A nanobody against ribosomal protein L29

The site on 50S ribosomal protein L29 from Desulfobacterales posed a problem of mixed chemistry. Leucines lay among arginines and aspartates on a largely helical surface, so a binder had to cover nonpolar side chains while accommodating charges of both signs. The structures and outcomes described here all came from modelling, and none was measured in the laboratory.

Target sequence: MNLKAKVYEQMHKQAAQDDLTARMGLLQERGASEKDVQKDTLVRQLKATIRVSNRRLAAVAAMEQLNAQKAQNKVEKAAQAQANEPAPEKKSTKPKKEKKIREKKSK

Starting nanobody: EVQLQESGGGLVQAGGSLRLSCAASGRTSSLALMGWFRQAPGKEREFVAEILWDGDQTYYADSVKGRFTISRDNAKNTVYLQMNSLKPEDTAVYYCAAHILGLLGKLYWGQGTQVTVSS

Predicted complex (target, then binder):
């Protein structure tokens, strides 16, 4: 999913959330009980729409995380190749994506 | 944009009946709800009835339950309000209203049709 598709999904989810809030408010103003609100067909449809959007956005987040890890692995492989020169050197890399601390995160 | 056009208002004696119609035009592909509100002189506009556009769920104000029936014809993009056993307190301007999906916080309104119930 590209950046444009991600933004579209976020906007679609927000519109459904706004609709859900508006519909529940209208039902409450008319005296609908909590049971009546939960039975409302439009409320159920909007909640389902939000659940689908959440699943799609979670999939996008997982792919972004995977791509970030691949990019970091390339950087570390290149840094390892550079560090294989003859002279030992104080560590020059940081752990994580910030180059501050390195090794206590080996798990 | 949705445009709404009401018809069917008029003068009727107490105990009588009227049928209001409201045709929707313009961007109707995402209609979610249509319904009716009314406003008597000196009063705030109040909810009367509504119907889901994709289903049979209806809602009515307590003051009209058992007397008024809302229905729809999706092929004509039209909603109807059958008003029976009319009372003088039903006298008002009746407004058609619509919501569309993605914008349920916004109501589209018709121009209103006068209903007058004489005793």
């Amino acid at each position: 999913m590209n950046l444009k598709a991600k933004v579209y999904e976020q906007m679609h989810k927000q519109a459904a959330q706004d609709d859900l809030t508006a519909r529940m408010g209208l039902l409450q103003e008319r005296g609908a009980s909590e049971k009546d609100v939960q039975k409302d067909t439009l409320v159920r449809q909007l909640k389902a729409t939000i659940r689908v959007s959440n699943r799609r956005l979670a999939a996008v987040a997982a792919m972004e995380q995977l791509n970030a890890q691949k990019a970091q692995n390339k950087v570390e492989k290149a840094a390892q190749a550079q560090a294989n020169e003859p002279a030992p050197e104080k560590k020059s890399t940081k752990p994580k994506k910030e180059k501050k601390i390195r090794e206590k995160k080996s798990k | 944009e949705v445009q709404l056009q009401e018809s069917g208002g008029g003068l009727v004696q107490a105990g009588g009946s009227l049928r209001l119609s409201c045709a929707a035009s313009g961007r109707t592909s995402s209609l979610a709800l249509m319904g009716w509100f009314r406003q008597a002189p000196g009063k705030e506009r109040e909810f009367v009835a509504e119907i889901l556009w994709d289903g049979d769920q209806t809602y009515y104000a307590d003051s009209v339950k058992g007397r008024f029936t809302i229905s729809r014809d999706n092929a004509k993009n039209t909603v109807y309000l059958q008003m029976n056993s009319l009372k003088p307190e039903d006298t008002a301007v009746y407004y058609c209203a619509a919501h569309i999906l993605g914008l349920l916080g916004k109501l589209y309104w018709g121009q209103g049709t006068q209903v007058t119930v004489s005793s």

Residues are numbered sequentially along each chain, not by an antibody scheme. Every replacement was made in the nanobody, and each variant was compared with the parent sequence, the best design up to that point.

1. L103I altered a CDR3 residue whose backbone hydrogen-bonded to target D19. Predicted binding was essentially unchanged, and the parent was kept. Isoleucine made the same bond, as might be expected of a contact formed by the main chain.

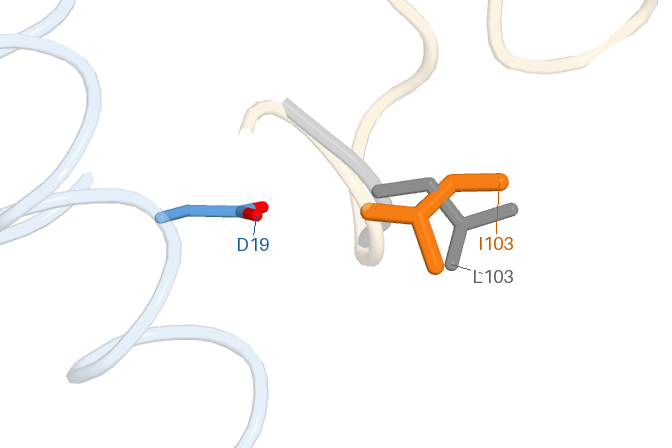
L103I beside target D19, with the old side chain in gray, the new one in orange and the target in blue. Each close-up shows one of several predicted models, with close polar atoms joined by dashes; the text counts only contacts that most of the models share.

2. L103Y+L104H+G105Q rewrote a stretch of CDR3. Both leucines bonded to target D19 through their backbones, L104 also lay against target D19 and L42, and G105 grazed target A22. The combination was computed to be unfavorable and was dropped. No reliable binding mode emerged. Polar histidine may have been a poor partner for the target leucine, although added bulk on either side could also have been responsible.

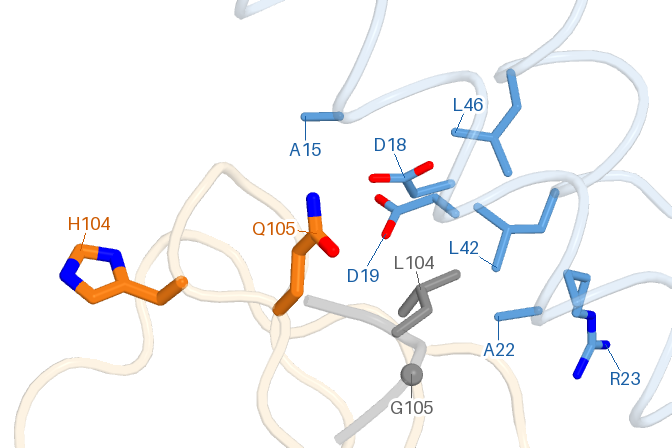
L104H and G105Q overlaid on the parent's pose, near target D19, A22 and L42.

3. D54N+G105A changed two peripheral residues, which brushed target Q45 and A22, respectively. The result was a predicted gain, and this variant became the parent. Both contacts stayed light, while nanobody Q57 now packed against target D40. Removing a negative charge or stiffening CDR3 might have helped the loops settle, but the two effects could not be separated.

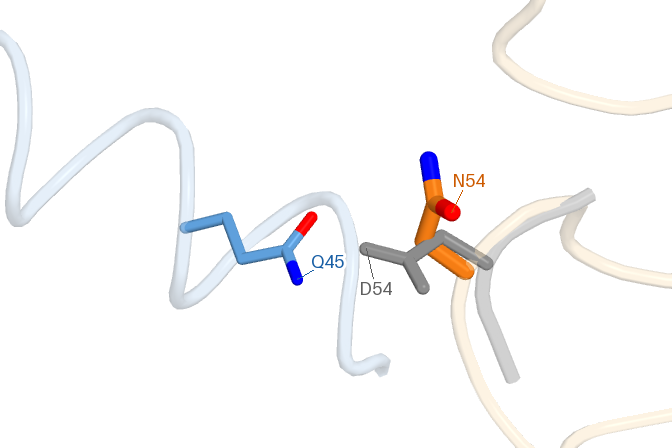
D54N beside target Q45.

4. L103F+L104K returned to the leucines whose backbones held target D19, with L104 also covering target L42. Predicted binding was sharply reduced, so both leucines stayed. The model could not place the nanobody with confidence. Lysine might seem a natural partner for aspartate, but here it probably brought charge against a nonpolar patch and close to target R23. The phenylalanine may have contributed too.

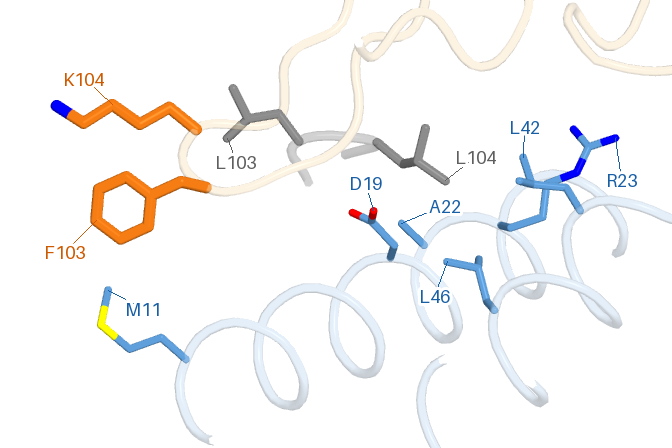
L103F and L104K overlaid on the parent's pose, near target D19, R23 and L42.

5. In A32M+Q57Y+A105K, the two alanines had only skimmed target L42 and A22. Q57 had been more involved, hydrogen-bonding to the backbone of target K39 and T41, bonding further with T41, and packing on D40 and T41. A large predicted loss ruled the variant out, and its orientation was uncertain. Tyrosine was unlikely to reproduce the bonds of a glutamine amide, which can both donate and accept, and either long replacement for alanine could have crowded the interface.

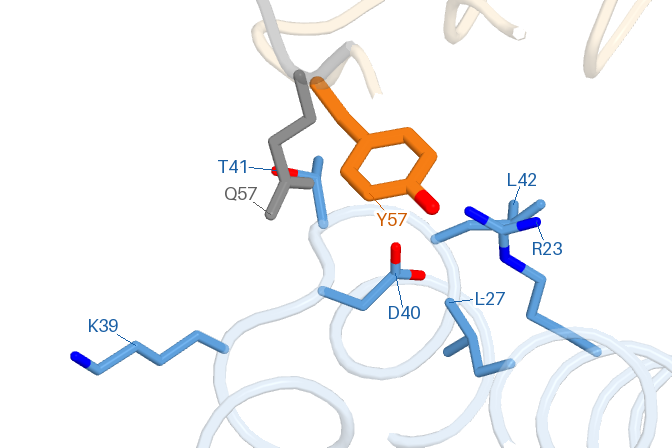
Q57Y overlaid on the parent's pose, near target K39, D40 and T41.

6. E50Q+L101Y replaced the CDR2 glutamate that formed salt bridges with target R23 and R30, along with a leucine in marginal contact with target D19 and L42. The pair was expected to reduce affinity greatly and was discarded. No convincing complex was obtained. Glutamine has the shape of glutamate without its charge, so weaker pairing with the arginines was the likeliest cause, though the tyrosine was not tested separately.

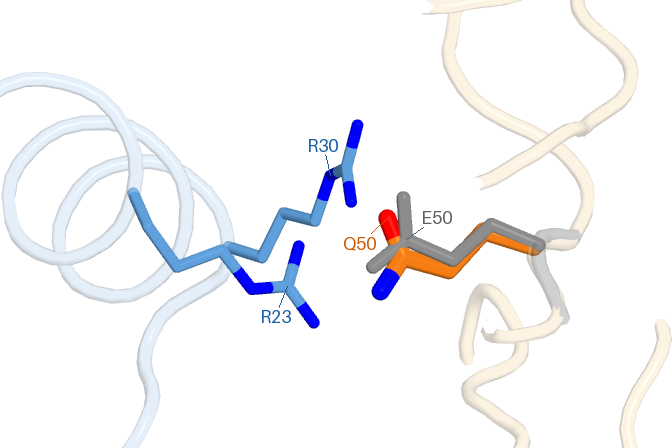
E50Q overlaid on the parent's pose, near target R23 and R30.

7. L33I+Y59F+L104S touched all three CDRs. L33 sat at the edge of target R23 and L42, Y59 packed on target L27 and hydrogen-bonded to D40, and L104 rested on target D19 and L42. This set was computed to be strongly unfavorable, leaving the parent in place. Its pose was poorly defined. Phenylalanine lacks the hydroxyl that presumably reached D40, and serine offers little nonpolar surface, so several interactions may have weakened together.

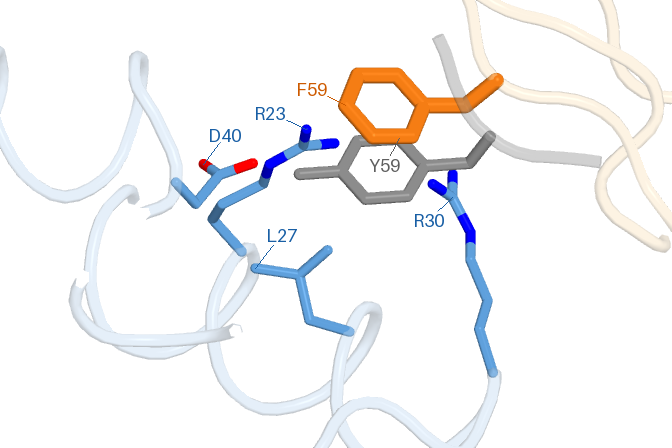
Y59F among target R23, L27, R30 and D40.

8. G102D+L104A changed two residues that bonded to target D19 through the main chain, the leucine also packing on target D19 and L42. Predicted binding fell steeply, and neither replacement was kept. The nanobody found no dependable placement. A new carboxylate beside D19 would be expected to repel it, and alanine would leave much of the leucine's space empty.

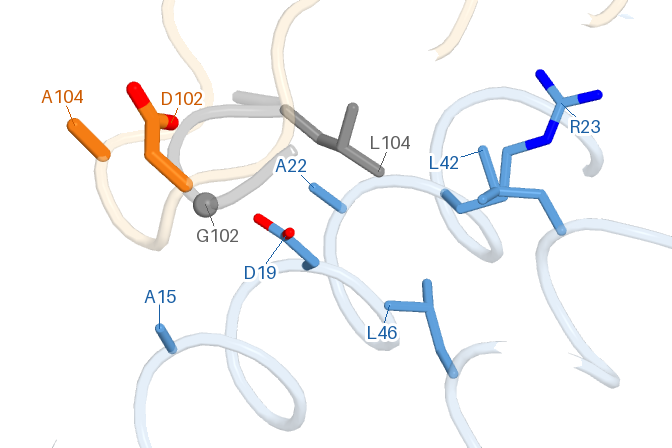
G102D and L104A overlaid on the parent's pose, near target A15, D19 and L42.

9. E50D+Y59P altered the glutamate paired with target R23 and R30 and the tyrosine that met target L27 and D40. The outcome was a predicted loss, and the parent stood. With the docking uncertain, the cause could only be inferred. Aspartate kept the charge but may have been too short to span the arginines, while proline removed the ring and hydroxyl and could have distorted the strand.

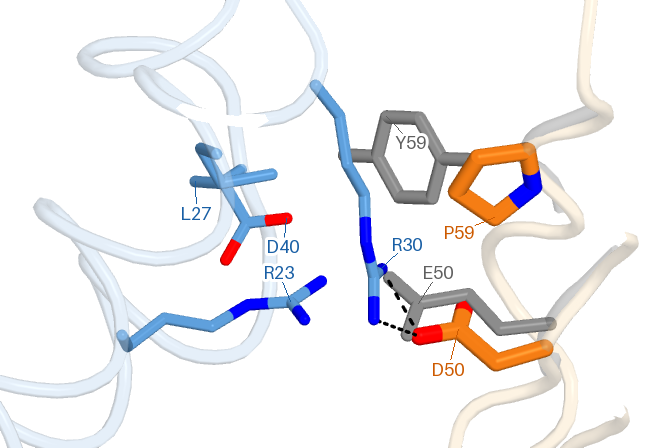
E50D and Y59P with target R23, L27, R30 and D40.

10. L33Q+L52F+A105N replaced L52, which packed on target T41 and L42, and two residues in slight contact, L33 with target R23 and L42 and A105 with target A22. The variant was computed to be unfavorable and was set aside. It gave no trustworthy pose. A rigid ring at position 52 may have fitted poorly, but either new amide could also have interfered.

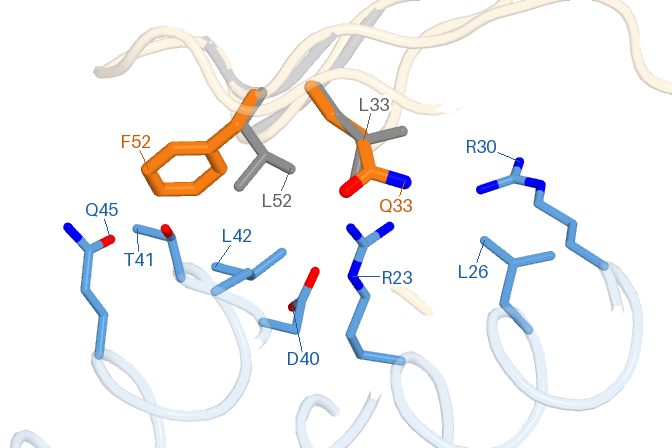
L33Q and L52F near target R23, T41 and L42.

11. G102A added a methyl group to a residue whose backbone bonded to target D19. This single replacement was expected to enhance affinity and was carried forward. The bond remained, and new packing appeared elsewhere: nanobody Y59 on target R30, H99 on target L26, and L104 on target A22. Alanine probably restricted CDR3 to a suitable conformation without bringing a charge near D19.

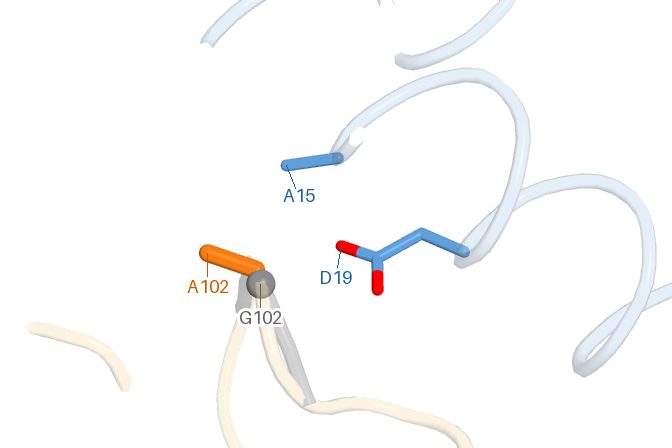
G102A beside target A15 and D19.

12. H99Y+L103N+L107P changed a histidine lying on target L26, a leucine with a backbone bond to target D19, and a leucine with no persistent target contact. Predicted binding was improved, giving a new parent. Y99 still packed on L26, and N103 kept the bond. Nanobody A32 now packed on target L42, while L104 lost its packing on target A22. The larger ring may have covered L26 better, or proline may have ordered the loop, but no replacement could be credited alone.

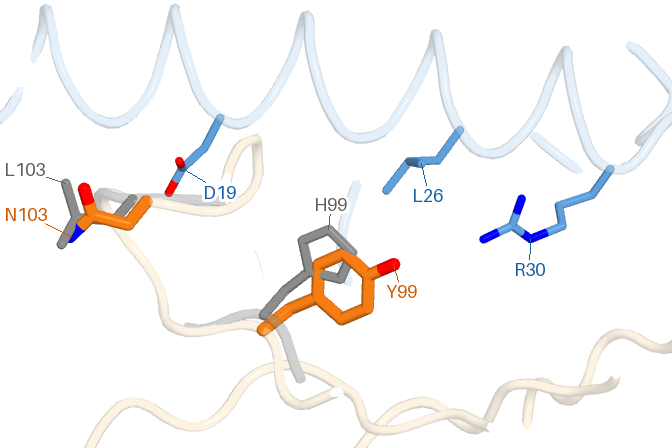
H99Y and L103N with target D19, L26 and R30.

13. L52E put a charge where leucine had packed on target T41 and L42. It was computed to be about neutral and was not adopted. The glutamate formed a salt bridge with target R23, hydrogen-bonded to the backbone of T41 and L42, and still packed on L42, but it also approached the negative charge of target D40. Nanobody L33 gained packing on R23, while L104 lost it on L42. Repulsion and the cost of desolvating a carboxylate plausibly cancelled the new attractions.

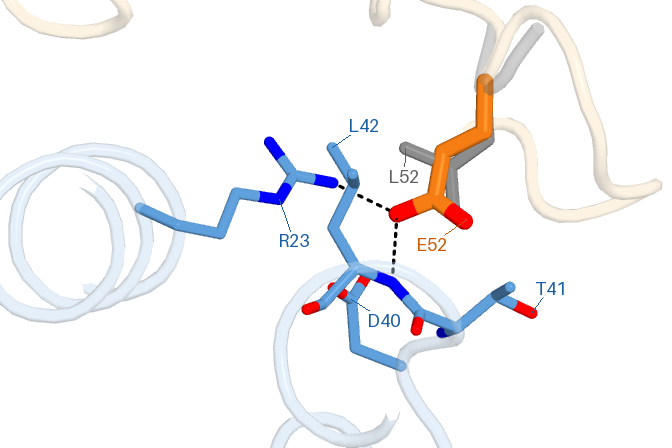
L52E among target R23, D40, T41 and L42.

14. L52V+L101D shortened the leucine on target T41 and L42 and replaced one that lightly touched target D19, L42, Q45 and L46. The predicted loss was large, and the parent was retained. No well-defined complex formed in the model. Aspartate would be poorly placed near D19 and the target leucines, and valine may have lacked the reach shared by leucine and glutamate.

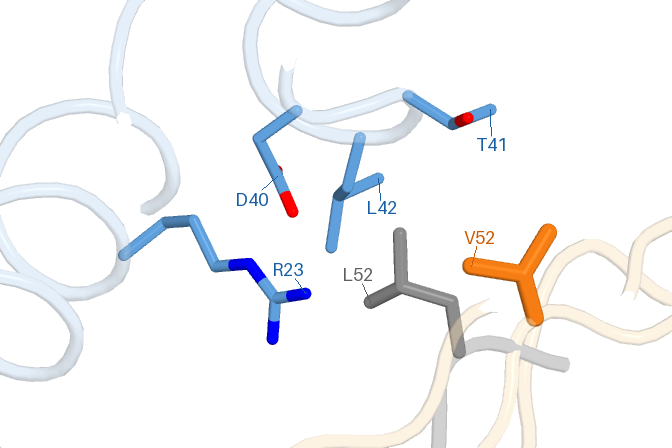
L52V near target R23, D40, T41 and L42.

15. L33S+K106N replaced a leucine on the fringe of target R23 and L42 and a lysine that made no lasting target contact. The pair was computed to be favorable and became the parent. S33 only grazed R23, and nanobody L52 no longer packed on L42. These contacts did not explain the gain.

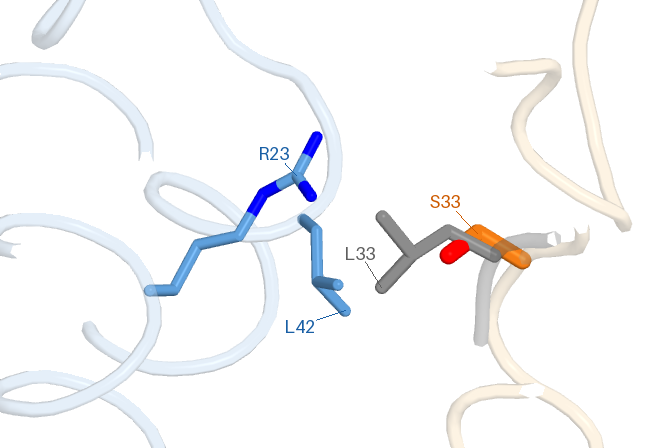
L33S near target R23 and L42.

16. L31I changed a CDR1 residue that had no consistent contact with the target. Predicted binding was about the same, so leucine stayed. Isoleucine also remained clear of the target, which probably left the interface indifferent to the exchange.

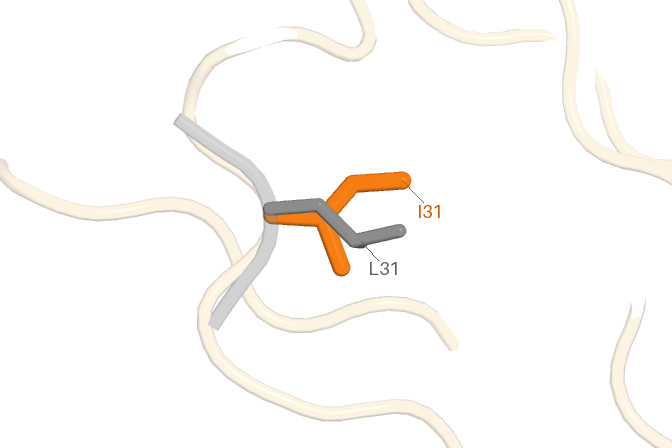
L31I, with no target residue close enough to be drawn.

The best design was variant 15, carrying L33S+D54N+H99Y+G102A+L103N+G105A+K106N+L107P. Its interface was modelled with confidence, and its predicted binding was far better than that of the starting nanobody.

Final nanobody: EVQLQESGGGLVQAGGSLRLSCAASGRTSSLASMGWFRQAPGKEREFVAEILWNGDQTYYADSVKGRFTISRDNAKNTVYLQMNSLKPEDTAVYYCAAYILANLANPYWGQGTQVTVSS

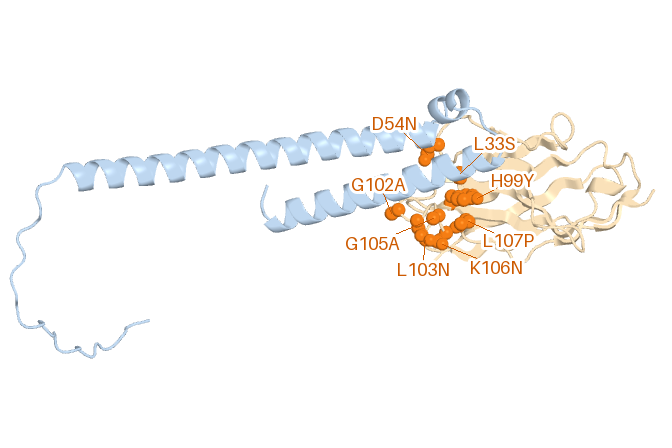
The final complex, with the target in pale blue, the nanobody in pale orange and the side chains that differ from the start as orange spheres.

The predictions favored a binder that met each part of this surface with matching chemistry. Target R23 and R30 were paired with a full-length acidic side chain, nanobody E50, with F47 packing on R30. The target's K39–T41 segment was served by the amide of nanobody Q57 and the hydrogen-bonding ring of Y59, with L52 against T41. Target D19 was held by the CDR3 backbone at positions 102–104, where alanine was preferred to glycine at 102, and leucine, isoleucine or asparagine was accommodated at 103. The target leucines were covered by nonpolar surface, with nanobody A32 and L104 on L42 and the Y99 ring on L26.

The predictions argued against acidic residues at nanobody positions 101 and 102 near target D19, polar or small replacements for L104, neutralizing or shortening E50, and giving up the hydrogen bonds of Q57 or Y59. Aromatic rings at 103 and side chains larger than alanine at 105 also appeared only in unfavorable variants. Each of these warnings came from combined replacements, so they were less certain than the preference for alanine at 102.